The target is a DNA-binding protein from Bifidobacterium.

Target sequence: MGIQADELKDASRIPLKDRLAWTLPQAASLYGIDYDGLRQAVNQGDVDTFRPPSKRGTPSRRRIRREEMDRYIKTLEE

Starting antibody Fv, numbered sequentially along each chain: VH: QVQLVQSGAEVKKPGSSVKVSCKASGYTFRLFKHHWVRQAPGQGLEWIGYIYLLYGTTEYNQNFKDKATITADESTNTAYMELSSLRSEDTAFYFCAREHFNALYWGQGTTVTVSS VL: DIQLTQSPSSLSASVGDRVTMSCKSSQSLLDSLDLLNSLAWYQQKPGKAPKLLIYWADSLESGVPSRFSGSGSGTDFTLTISSLQPEDIATYYCHQNLSPSTFGGGTKLEIK

This is the structural model for those sequences.
């Protein structure tokens, strides 16, 4: 599946696959997992996130570090 | 590429049951929710429920909890929906869909016709 | 359960027109954990499965023409077609996926 959503495309920066952190939608797409499953994992405390400093008047979206996604994916292996 | 291919059309008598299949490919089946949605001829879309193997859960629209049973077979990447005690008002198109981005990516649909 | 009310129920417009349609939710669809609205728009042509156009209220699905856009947050949402084309004849549904999932009643779009 290609990544074509505005949020999943960021032409102004490092290619998405080469970044060190992602929003939940970006991470889900890159790792081939369901967004709602990842959201549930974050909500349950199974996946650590952080929020970058926000713009004035706008809450920032959560990010997941690459290292954390790599750790989490291993927990899904059977 | 991601695909959902549903089983063929069914013609059934009132009081019988039907089991519709939805074979998935192009992704890791257990990691995504699989939904079922009904559309009676000329009508809107009605959510039936989903199965989510990652957490071992199913959820149903209250109106379907005594009508539909959703299961899945991970070894064949196939979701199933069984409708029991069929009545003429169960005549409809039945769609399976994979959830991603909180949205649905749809199979081609299966017609179930219930008539005497 | 979250009710979605679409308006108008039907709409007639000419090729090239800017078309808008509304979806109103009985409860906020904004997810505080990730700041995304669980609202999608689908196009359905007769005899076909619905096709995803917009997810998270304003994100355009891959392969969908850029004349389609979505806007809104919380309870009020809009689908816009900037310049109507003949192939856009369809019924459009909004959908929320905070459990249990529900659909709007649809807006039937015709070309006059």
């Amino acid at each position: 599946m290609g990544i074509q959503a505005d949020e999943l495309k960021d032409a102004s920066r490092i290619p998405l696959k080469d970044r060190l952190a992602w929003t939940l939608p970006q991470a889900a797409s890159l790792y081939g997992i369901d967004y709602d499953g990842l959201r549930q994992a974050v909500n349950q405390g199974d996946v650590d996130t952080f929020r970058p400093p926000s713009k004035r008047g706008t809450p920032s979206r959560r990010r997941i570090r690459r290292e954390e996604m790599d750790r989490y994916i291993k927990t899904l292996e059977e | 590429q991601v695909q959902l291919v549903q089983s063929g059309a069914e013609v059934k008598k009132p009081g019988s049951s039907v089991k519709v299949s939805c074979k998935a490919s192009g992704y890791t089946f257990r990691l995504f929710k699989h939904h079922w949605v009904r559309q009676a001829p000329g009508q809107g879309l009605e959510w039936i429920g989903y199965i989510y193997l990652l957490y071992g859960t199913t959820e149903y629209n209250q109106n379907f909890k005594d009508k539909a049973t959703i299961t899945a077979d991970e070894s064949t990447n196939t979701a199933y929906m069984e409708l029991s005690s069929l009545r003429s008002e169960d005549t409809a198109f039945y769609f399976c869909a994979r959830e991603h981005f909180n949205a649905l990516y749809w199979g081609q649909g299966t017609t179930v016709t219930v008539s005497s | 359960d979250i009710q979605l009310t679409q308006s108008p129920s039907s709409l007639s417009a000419s090729v090239g027109d800017r078309v808008t349609m509304s979806c109103k939710s009985s409860q906020s669809l904004l997810d505080s954990l990730d700041l995304l609205n669980s609202l999608a728009w689908y196009q359905q042509k007769p005899g076909k499965a619905p096709k995803l156009l917009i997810y998270w209220a304003d994100s355009l699905e891959s392969g969908v023409p850029s004349r389609f856009s979505g806007s809104g947050s919380g309870t009020d949402f809009t689908l816009t077609i900037s310049s109507l084309q003949p192939e856009d004849i369809a019924t459009y549904y909004c959908h929320q996926n905070l459990s249990p999932s529900t659909f709007g009643g649809g807006t039937k779009l015709e070309i006059k």

All structures and substitution effects described here come from computational prediction, not from measurement.

Candidate 1 combines heavy-chain p.Lys33Ile with light-chain p.Ser38Asp. In the starting design, which serves as the reference, the lysine forms a salt bridge with target Asp36, and the serine has no consistent contact. The pair is predicted to be strongly deleterious. No reliable binding geometry emerges. Losing the salt bridge while adding negative charge may be responsible, but the two effects cannot be separated.

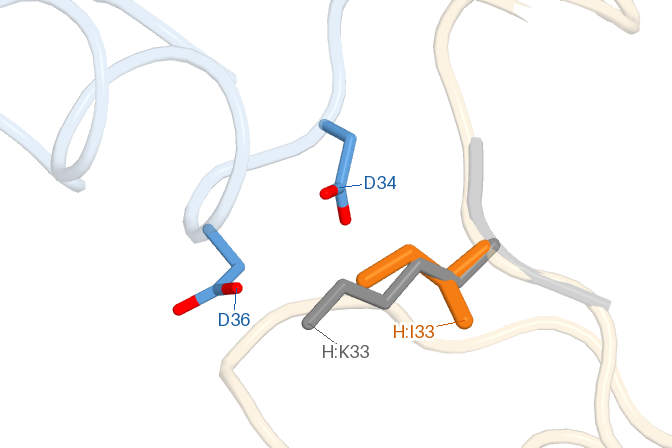
Heavy-chain p.Lys33Ile is overlaid on the reference pose, with the old side chain in gray, the new one in orange, and target Asp34 and Asp36 in blue. In every panel, a dashed line is a polar contact in that particular model; the text follows the consensus of the predictions, so the two can differ.

Candidate 2 carries heavy-chain p.Arg30Phe, p.Lys33Phe and p.His100Arg. The original arginine and lysine pair with target Glu78 and Asp36, respectively, while the histidine rests against target Asp34. The predicted effect is strongly deleterious. The antibody cannot be placed with confidence, possibly because neither phenylalanine can replace a salt bridge.

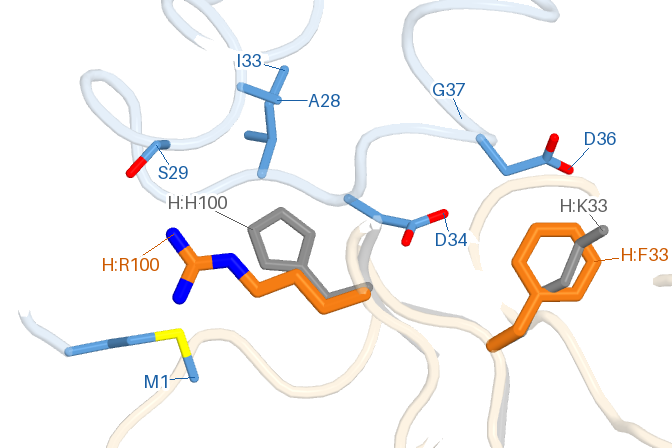
Heavy-chain p.His100Arg and p.Lys33Phe are overlaid on the reference pose near target Asp34 and Asp36.

Candidate 3 alters CDR-L1 with light-chain p.Asp31Lys and p.Leu36Met. The aspartate forms a salt bridge with target Arg39, and the leucine lies against target Tyr35. Together the substitutions are predicted to be strongly deleterious. The complex is poorly defined, and a plausible cause is that lysine turns attraction to target Arg39 into repulsion.

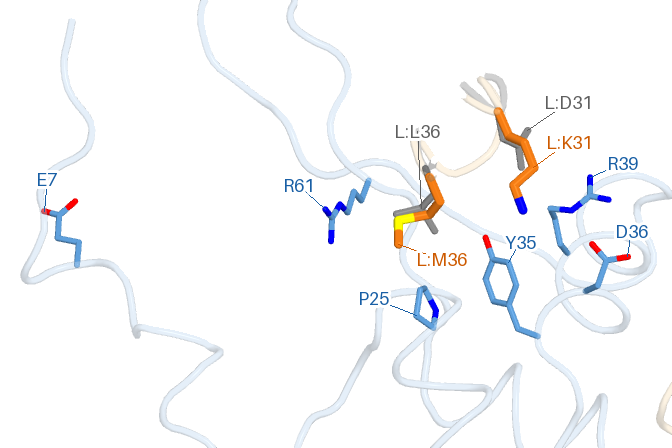
Light-chain p.Asp31Lys and p.Leu36Met are shown with target Tyr35 and Arg39.

Candidate 4 has light-chain p.Ser32Asn and p.Leu36Thr, replacing a serine that grazes target Arg51 and the leucine beside target Tyr35. It is predicted to be deleterious. Its contacts are uncertain, though the smaller, more polar threonine may cover the tyrosine ring less well.

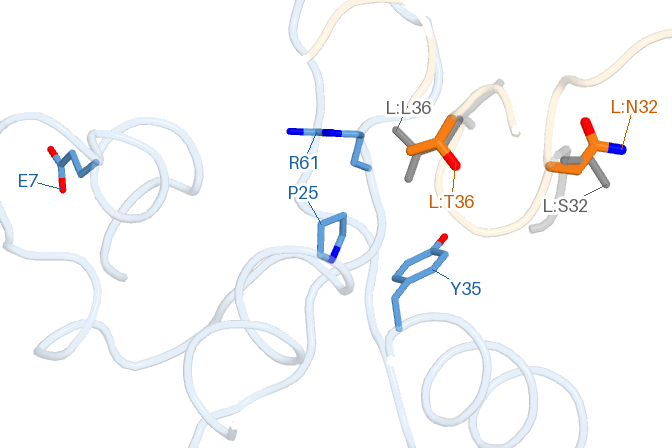
Light-chain p.Leu36Thr and p.Ser32Asn appear with target Pro25, Tyr35 and Arg61.

Candidate 5 introduces heavy-chain p.Phe32Trp and p.Glu99Gln. The phenylalanine lies along target Gly32, Ile33 and Asp34, while the glutamate sits near the like charges of target Asp34 and Asp36. The result is predicted to be neutral, so the reference stands. Tryptophan touches the same loop, and glutamine hydrogen-bonds to target Asp36. Any relief of repulsion may be offset elsewhere, as heavy-chain Arg30 and Asn102 lose their packing against target Glu78 and Tyr35, respectively.

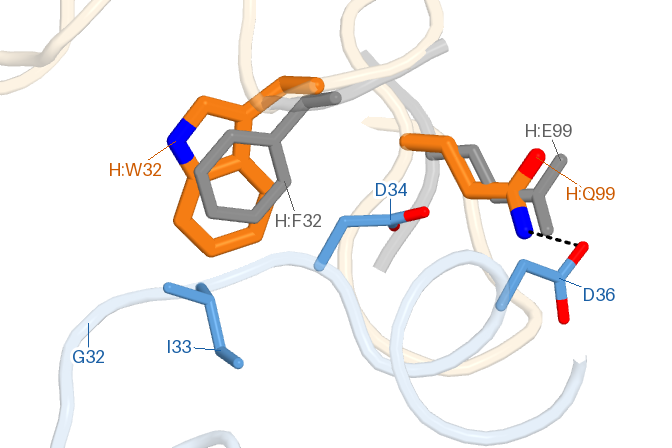
Heavy-chain p.Phe32Trp and p.Glu99Gln are drawn with target Gly32, Ile33, Asp34 and Asp36.

Candidate 6 combines light-chain p.Asp31Glu, p.Ser32Asp and p.Leu36Glu, at positions that meet target Arg39, Arg51 (marginally) and Tyr35. This set is predicted to be strongly deleterious, and it yields no dependable pose. The longer acid at light-chain position 31 may fit the salt bridge poorly, or the added charges may be costly to bury.

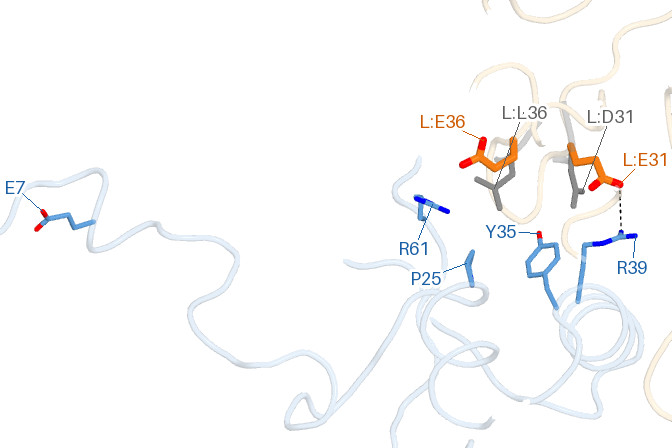
Light-chain p.Asp31Glu and p.Leu36Glu are shown near target Tyr35, Arg39 and Arg61.

Candidate 7 joins heavy-chain p.Leu54Val to light-chain p.Asp31Gln and p.Tyr55Ser. The leucine just reaches target Leu76, the aspartate pairs with target Arg39, and the framework tyrosine has no persistent contact. A strongly deleterious effect is predicted, with no trustworthy placement. Lysine, glutamate and glutamine at light-chain position 31 all appear in poor candidates, suggesting that both the charge and length of aspartate matter, although none is tested alone.

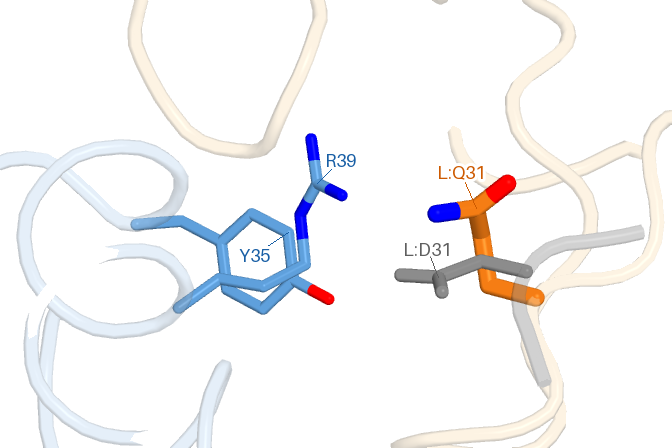
Light-chain p.Asp31Gln is shown beside target Tyr35 and Arg39.

Candidate 8 carries heavy-chain p.Arg30Gln and p.Leu31Val, replacing the partners of target Glu78 and Ile33. The combination is predicted to be deleterious. The interface is unresolved, but loss of an ion pair and valine's shorter reach could both contribute.

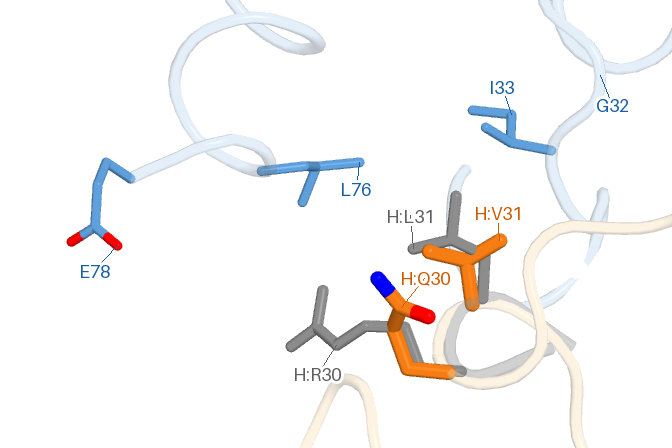
Heavy-chain p.Leu31Val and p.Arg30Gln appear with target Ile33, Leu76 and Glu78.

Candidate 9 pairs heavy-chain p.Glu99Asp with light-chain p.Leu33Thr. The glutamate is near target Asp34 and Asp36, while the leucine touches target Arg39 and Asn43 and makes a backbone hydrogen bond to target Arg62. The substitutions are predicted to be neutral and are not kept. Threonine preserves those contacts and adds a hydrogen bond to target Asn43, amid small packing changes along CDR-L1. The new aspartate remains close to target Asp34, so some repulsion probably persists.

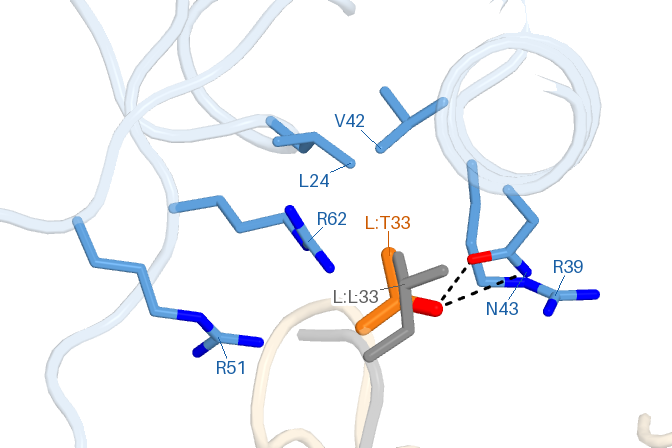
Light-chain p.Leu33Thr is drawn among target Arg39, Asn43 and Arg62.

Candidate 10 has heavy-chain p.Lys33Arg and p.Phe101Gly. The lysine pairs with target Asp36, and the phenylalanine leans on target Ser29. The predicted effect is deleterious, and the binding geometry is uncertain. Arginine conserves the charge, so its different shape, or the lost ring and added flexibility in CDR-H3, may explain the decline.

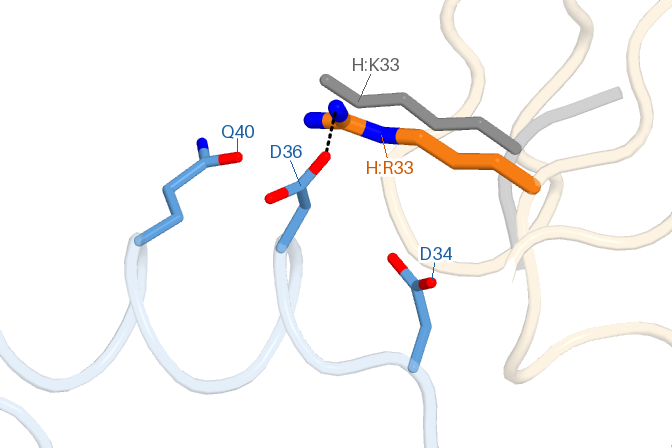
Heavy-chain p.Lys33Arg is shown with target Asp34, Asp36 and Gln40.

Candidate 11 introduces heavy-chain p.Leu31Arg and p.Glu99Ser, replacing the leucine against target Ile33 and the glutamate near target Asp34 and Asp36. The pair is predicted to be strongly beneficial, and this candidate becomes the reference. Arginine still touches target Ile33, hydrogen-bonds to the backbone of target Tyr31, and forms a backbone-to-backbone hydrogen bond with target Asp34. Serine also hydrogen-bonds to target Asp34, as does the backbone of heavy-chain Lys33. Elsewhere, heavy-chain Tyr55 gains a bond to target Asp46, while heavy-chain Arg30 loses target Glu78. Surrounding an acidic loop with hydrogen bonds in place of a like charge probably helps, though neither substitution can be credited alone.

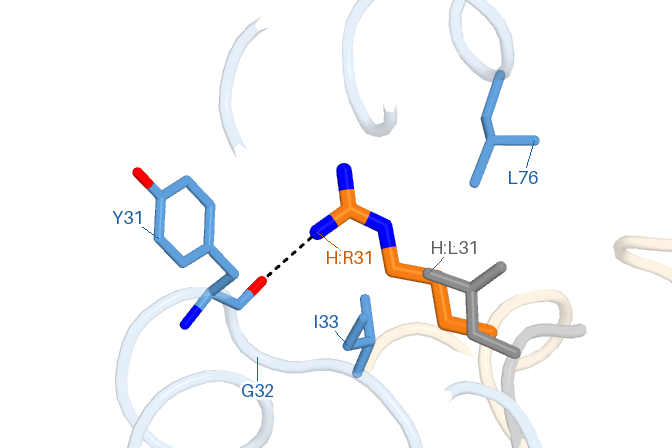
Heavy-chain p.Leu31Arg appears beside target Tyr31, Gly32 and Ile33.

Candidate 12 adds heavy-chain p.Lys33Ile and p.Leu54Ala with light-chain p.Ser101Pro. In the reference, the lysine side chain bonds to target Asp36 and Gln40, the leucine rests on target Leu76, and the serine has no regular partner. Predicted to be beneficial, all three substitutions pass into the reference. Isoleucine keeps the backbone bond to target Asp34 and fits against target Asp34 and Asp36. Alanine only skims target Leu76, and proline makes no consistent contact. Heavy-chain Tyr50 now bonds to target Gln40. The contrast with candidate 1 suggests that the lysine's salt bridge is dispensable once target Asp34 is well anchored, although the accompanying substitutions also differ.

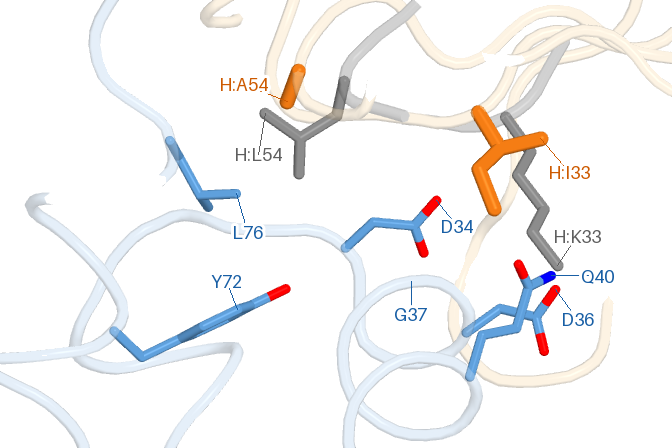
Heavy-chain p.Lys33Ile and p.Leu54Ala are shown with target Asp34, Asp36, Gln40 and Leu76.

Candidate 13 combines heavy-chain p.Phe32Leu and p.Ala54Lys with light-chain p.Leu35Gly. The phenylalanine covers target Gly32 to Asp34, the alanine borders target Leu76, and the light-chain leucine spans target Pro59, Ser60 and Arg61. The set is predicted to be strongly deleterious. No convincing complex forms, perhaps because packing is reduced on two target loops at once.

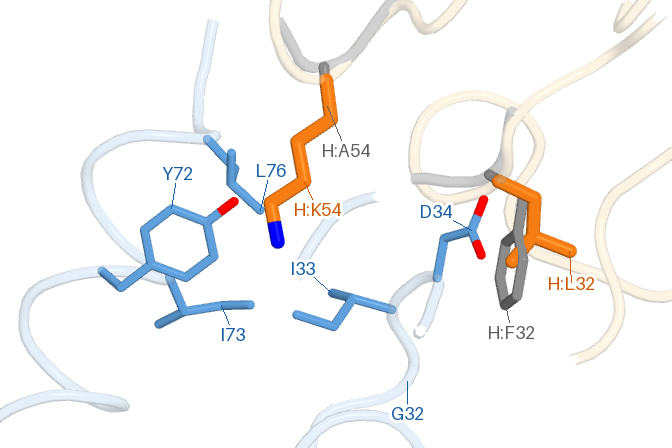
Heavy-chain p.Phe32Leu and p.Ala54Lys are overlaid on the reference pose near target Ile33, Asp34 and Leu76.

Candidate 14 carries heavy-chain p.Phe32Trp with light-chain p.Leu36Phe and p.Tyr55Arg. The original phenylalanine covers target Gly32 to Asp34, the leucine brushes target Pro25 and Arg61, and the tyrosine lacks a stable contact. Here the prediction is strongly deleterious. Tryptophan loses target Gly32, and arginine finds no steady partner. The new phenylalanine meets target Pro25 and Arg61, which light-chain Asp34 and Leu35, respectively, stop packing against, hinting at crowding. Since the same tryptophan appears in neutral candidate 5, it is not clearly the cause.

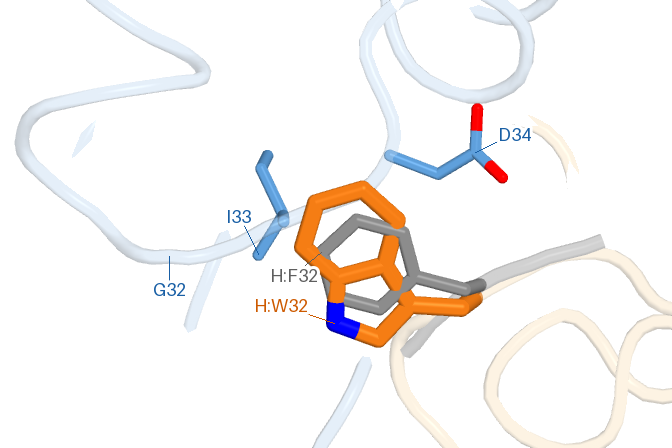
Heavy-chain p.Phe32Trp is drawn with target Gly32, Ile33 and Asp34.

Candidate 15 has heavy-chain p.Ile33Val with light-chain p.Tyr55Asp and p.Leu98Pro. The isoleucine engages target Asp34 and Asp36, the tyrosine has no regular contact, and the leucine backbone bonds to target Arg39. These substitutions are predicted to be strongly deleterious. Valine retains only packing against target Asp34, neither light-chain replacement makes a lasting contact, and heavy-chain Tyr50 loses target Gln40. The loss of backbone hydrogen bonds from both chains is a likely cause, with proline possibly reshaping CDR-L3.

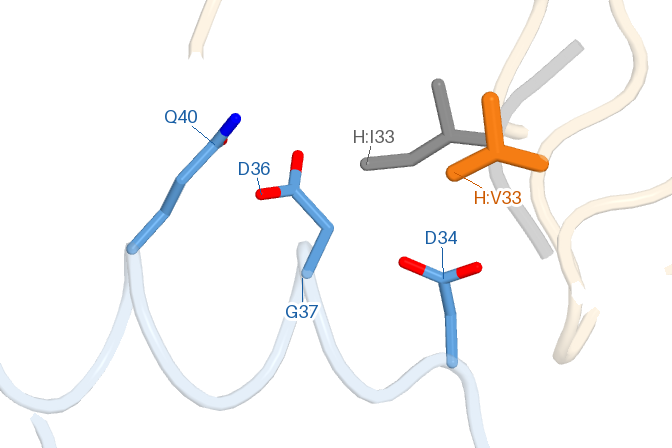
Heavy-chain p.Ile33Val appears with target Asp34, Asp36 and Gln40.

Candidate 16 pairs heavy-chain p.Tyr55Arg with light-chain p.Ser38Asp. The tyrosine hydrogen-bonds to target Asp46 and lies against target Tyr72 and Leu76, while the serine has no consistent partner. The effect is predicted to be beneficial, and both substitutions join the reference. Arginine forms a salt bridge with target Asp46, hydrogen-bonds to target Gln44, and touches target Ala41 and Leu76. The new aspartate, also present in candidate 1, makes no steady contact. Better charge pairing is a plausible explanation, but an indirect contribution from the aspartate remains possible.

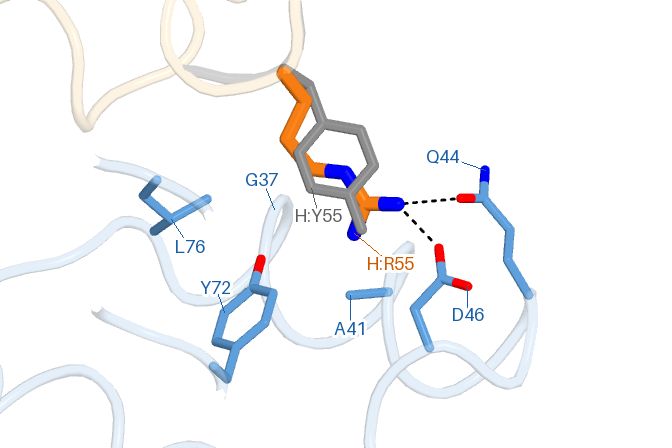
Heavy-chain p.Tyr55Arg is shown among target Ala41, Gln44, Asp46 and Leu76.

Candidate 17 introduces heavy-chain p.Phe32Asn and p.Phe101Tyr. The first ring covers target Gly32 to Asp34, and the second now sits against target Tyr35. The pair is predicted to be strongly deleterious, leaving no reliable pose. Asparagine gives up a broad aromatic surface, and the added hydroxyl may be hard to accommodate.

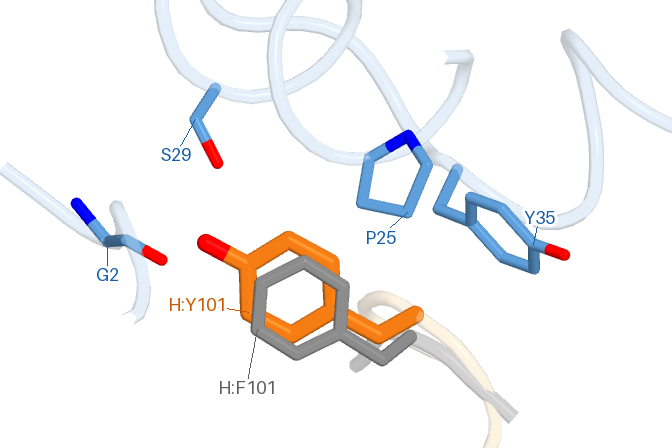
Heavy-chain p.Phe101Tyr is overlaid on the reference pose near target Pro25, Ser29 and Tyr35.

The best design overall is candidate 16, which has a confidently modelled interface. It carries heavy-chain p.Leu31Arg, p.Lys33Ile, p.Leu54Ala, p.Tyr55Arg and p.Glu99Ser, plus light-chain p.Ser38Asp and p.Ser101Pro. Relative to the start, this set is predicted to be strongly beneficial.

Final sequence: VH: QVQLVQSGAEVKKPGSSVKVSCKASGYTFRRFIHHWVRQAPGQGLEWIGYIYLARGTTEYNQNFKDKATITADESTNTAYMELSSLRSEDTAFYFCARSHFNALYWGQGTTVTVSS VL: DIQLTQSPSSLSASVGDRVTMSCKSSQSLLDSLDLLNDLAWYQQKPGKAPKLLIYWADSLESGVPSRFSGSGSGTDFTLTISSLQPEDIATYYCHQNLSPPTFGGGTKLEIK

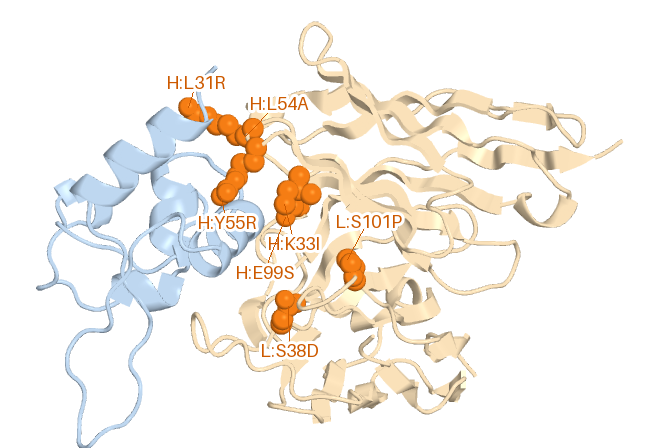
The final complex shows the target in pale blue and the antibody in pale orange, with substituted side chains as orange spheres.

The predictions favor a binder that meets target Gly32 to Asp36 with packing and hydrogen bonds. On the heavy chain, that means arginine at position 31, phenylalanine at 32, isoleucine at 33 in this context, and a small, uncharged hydrogen-bonding residue such as serine at 99. They also favor complementary charges, with heavy-chain Arg55 facing target Asp46 and light-chain Asp31 facing target Arg39. Nonpolar contacts complete the modelled interface: heavy-chain Phe101 and light-chain Trp56 against target Tyr35, and light-chain Leu35 along target Pro59 to Arg61.

The predictions disfavor an acid beside target Asp34, replacement of light-chain Asp31 or Leu36, proline at light-chain position 98, and smaller side chains at heavy-chain positions 32 and 101 or light-chain position 35. Every candidate changes several residues, so each of these preferences is inferred from combinations.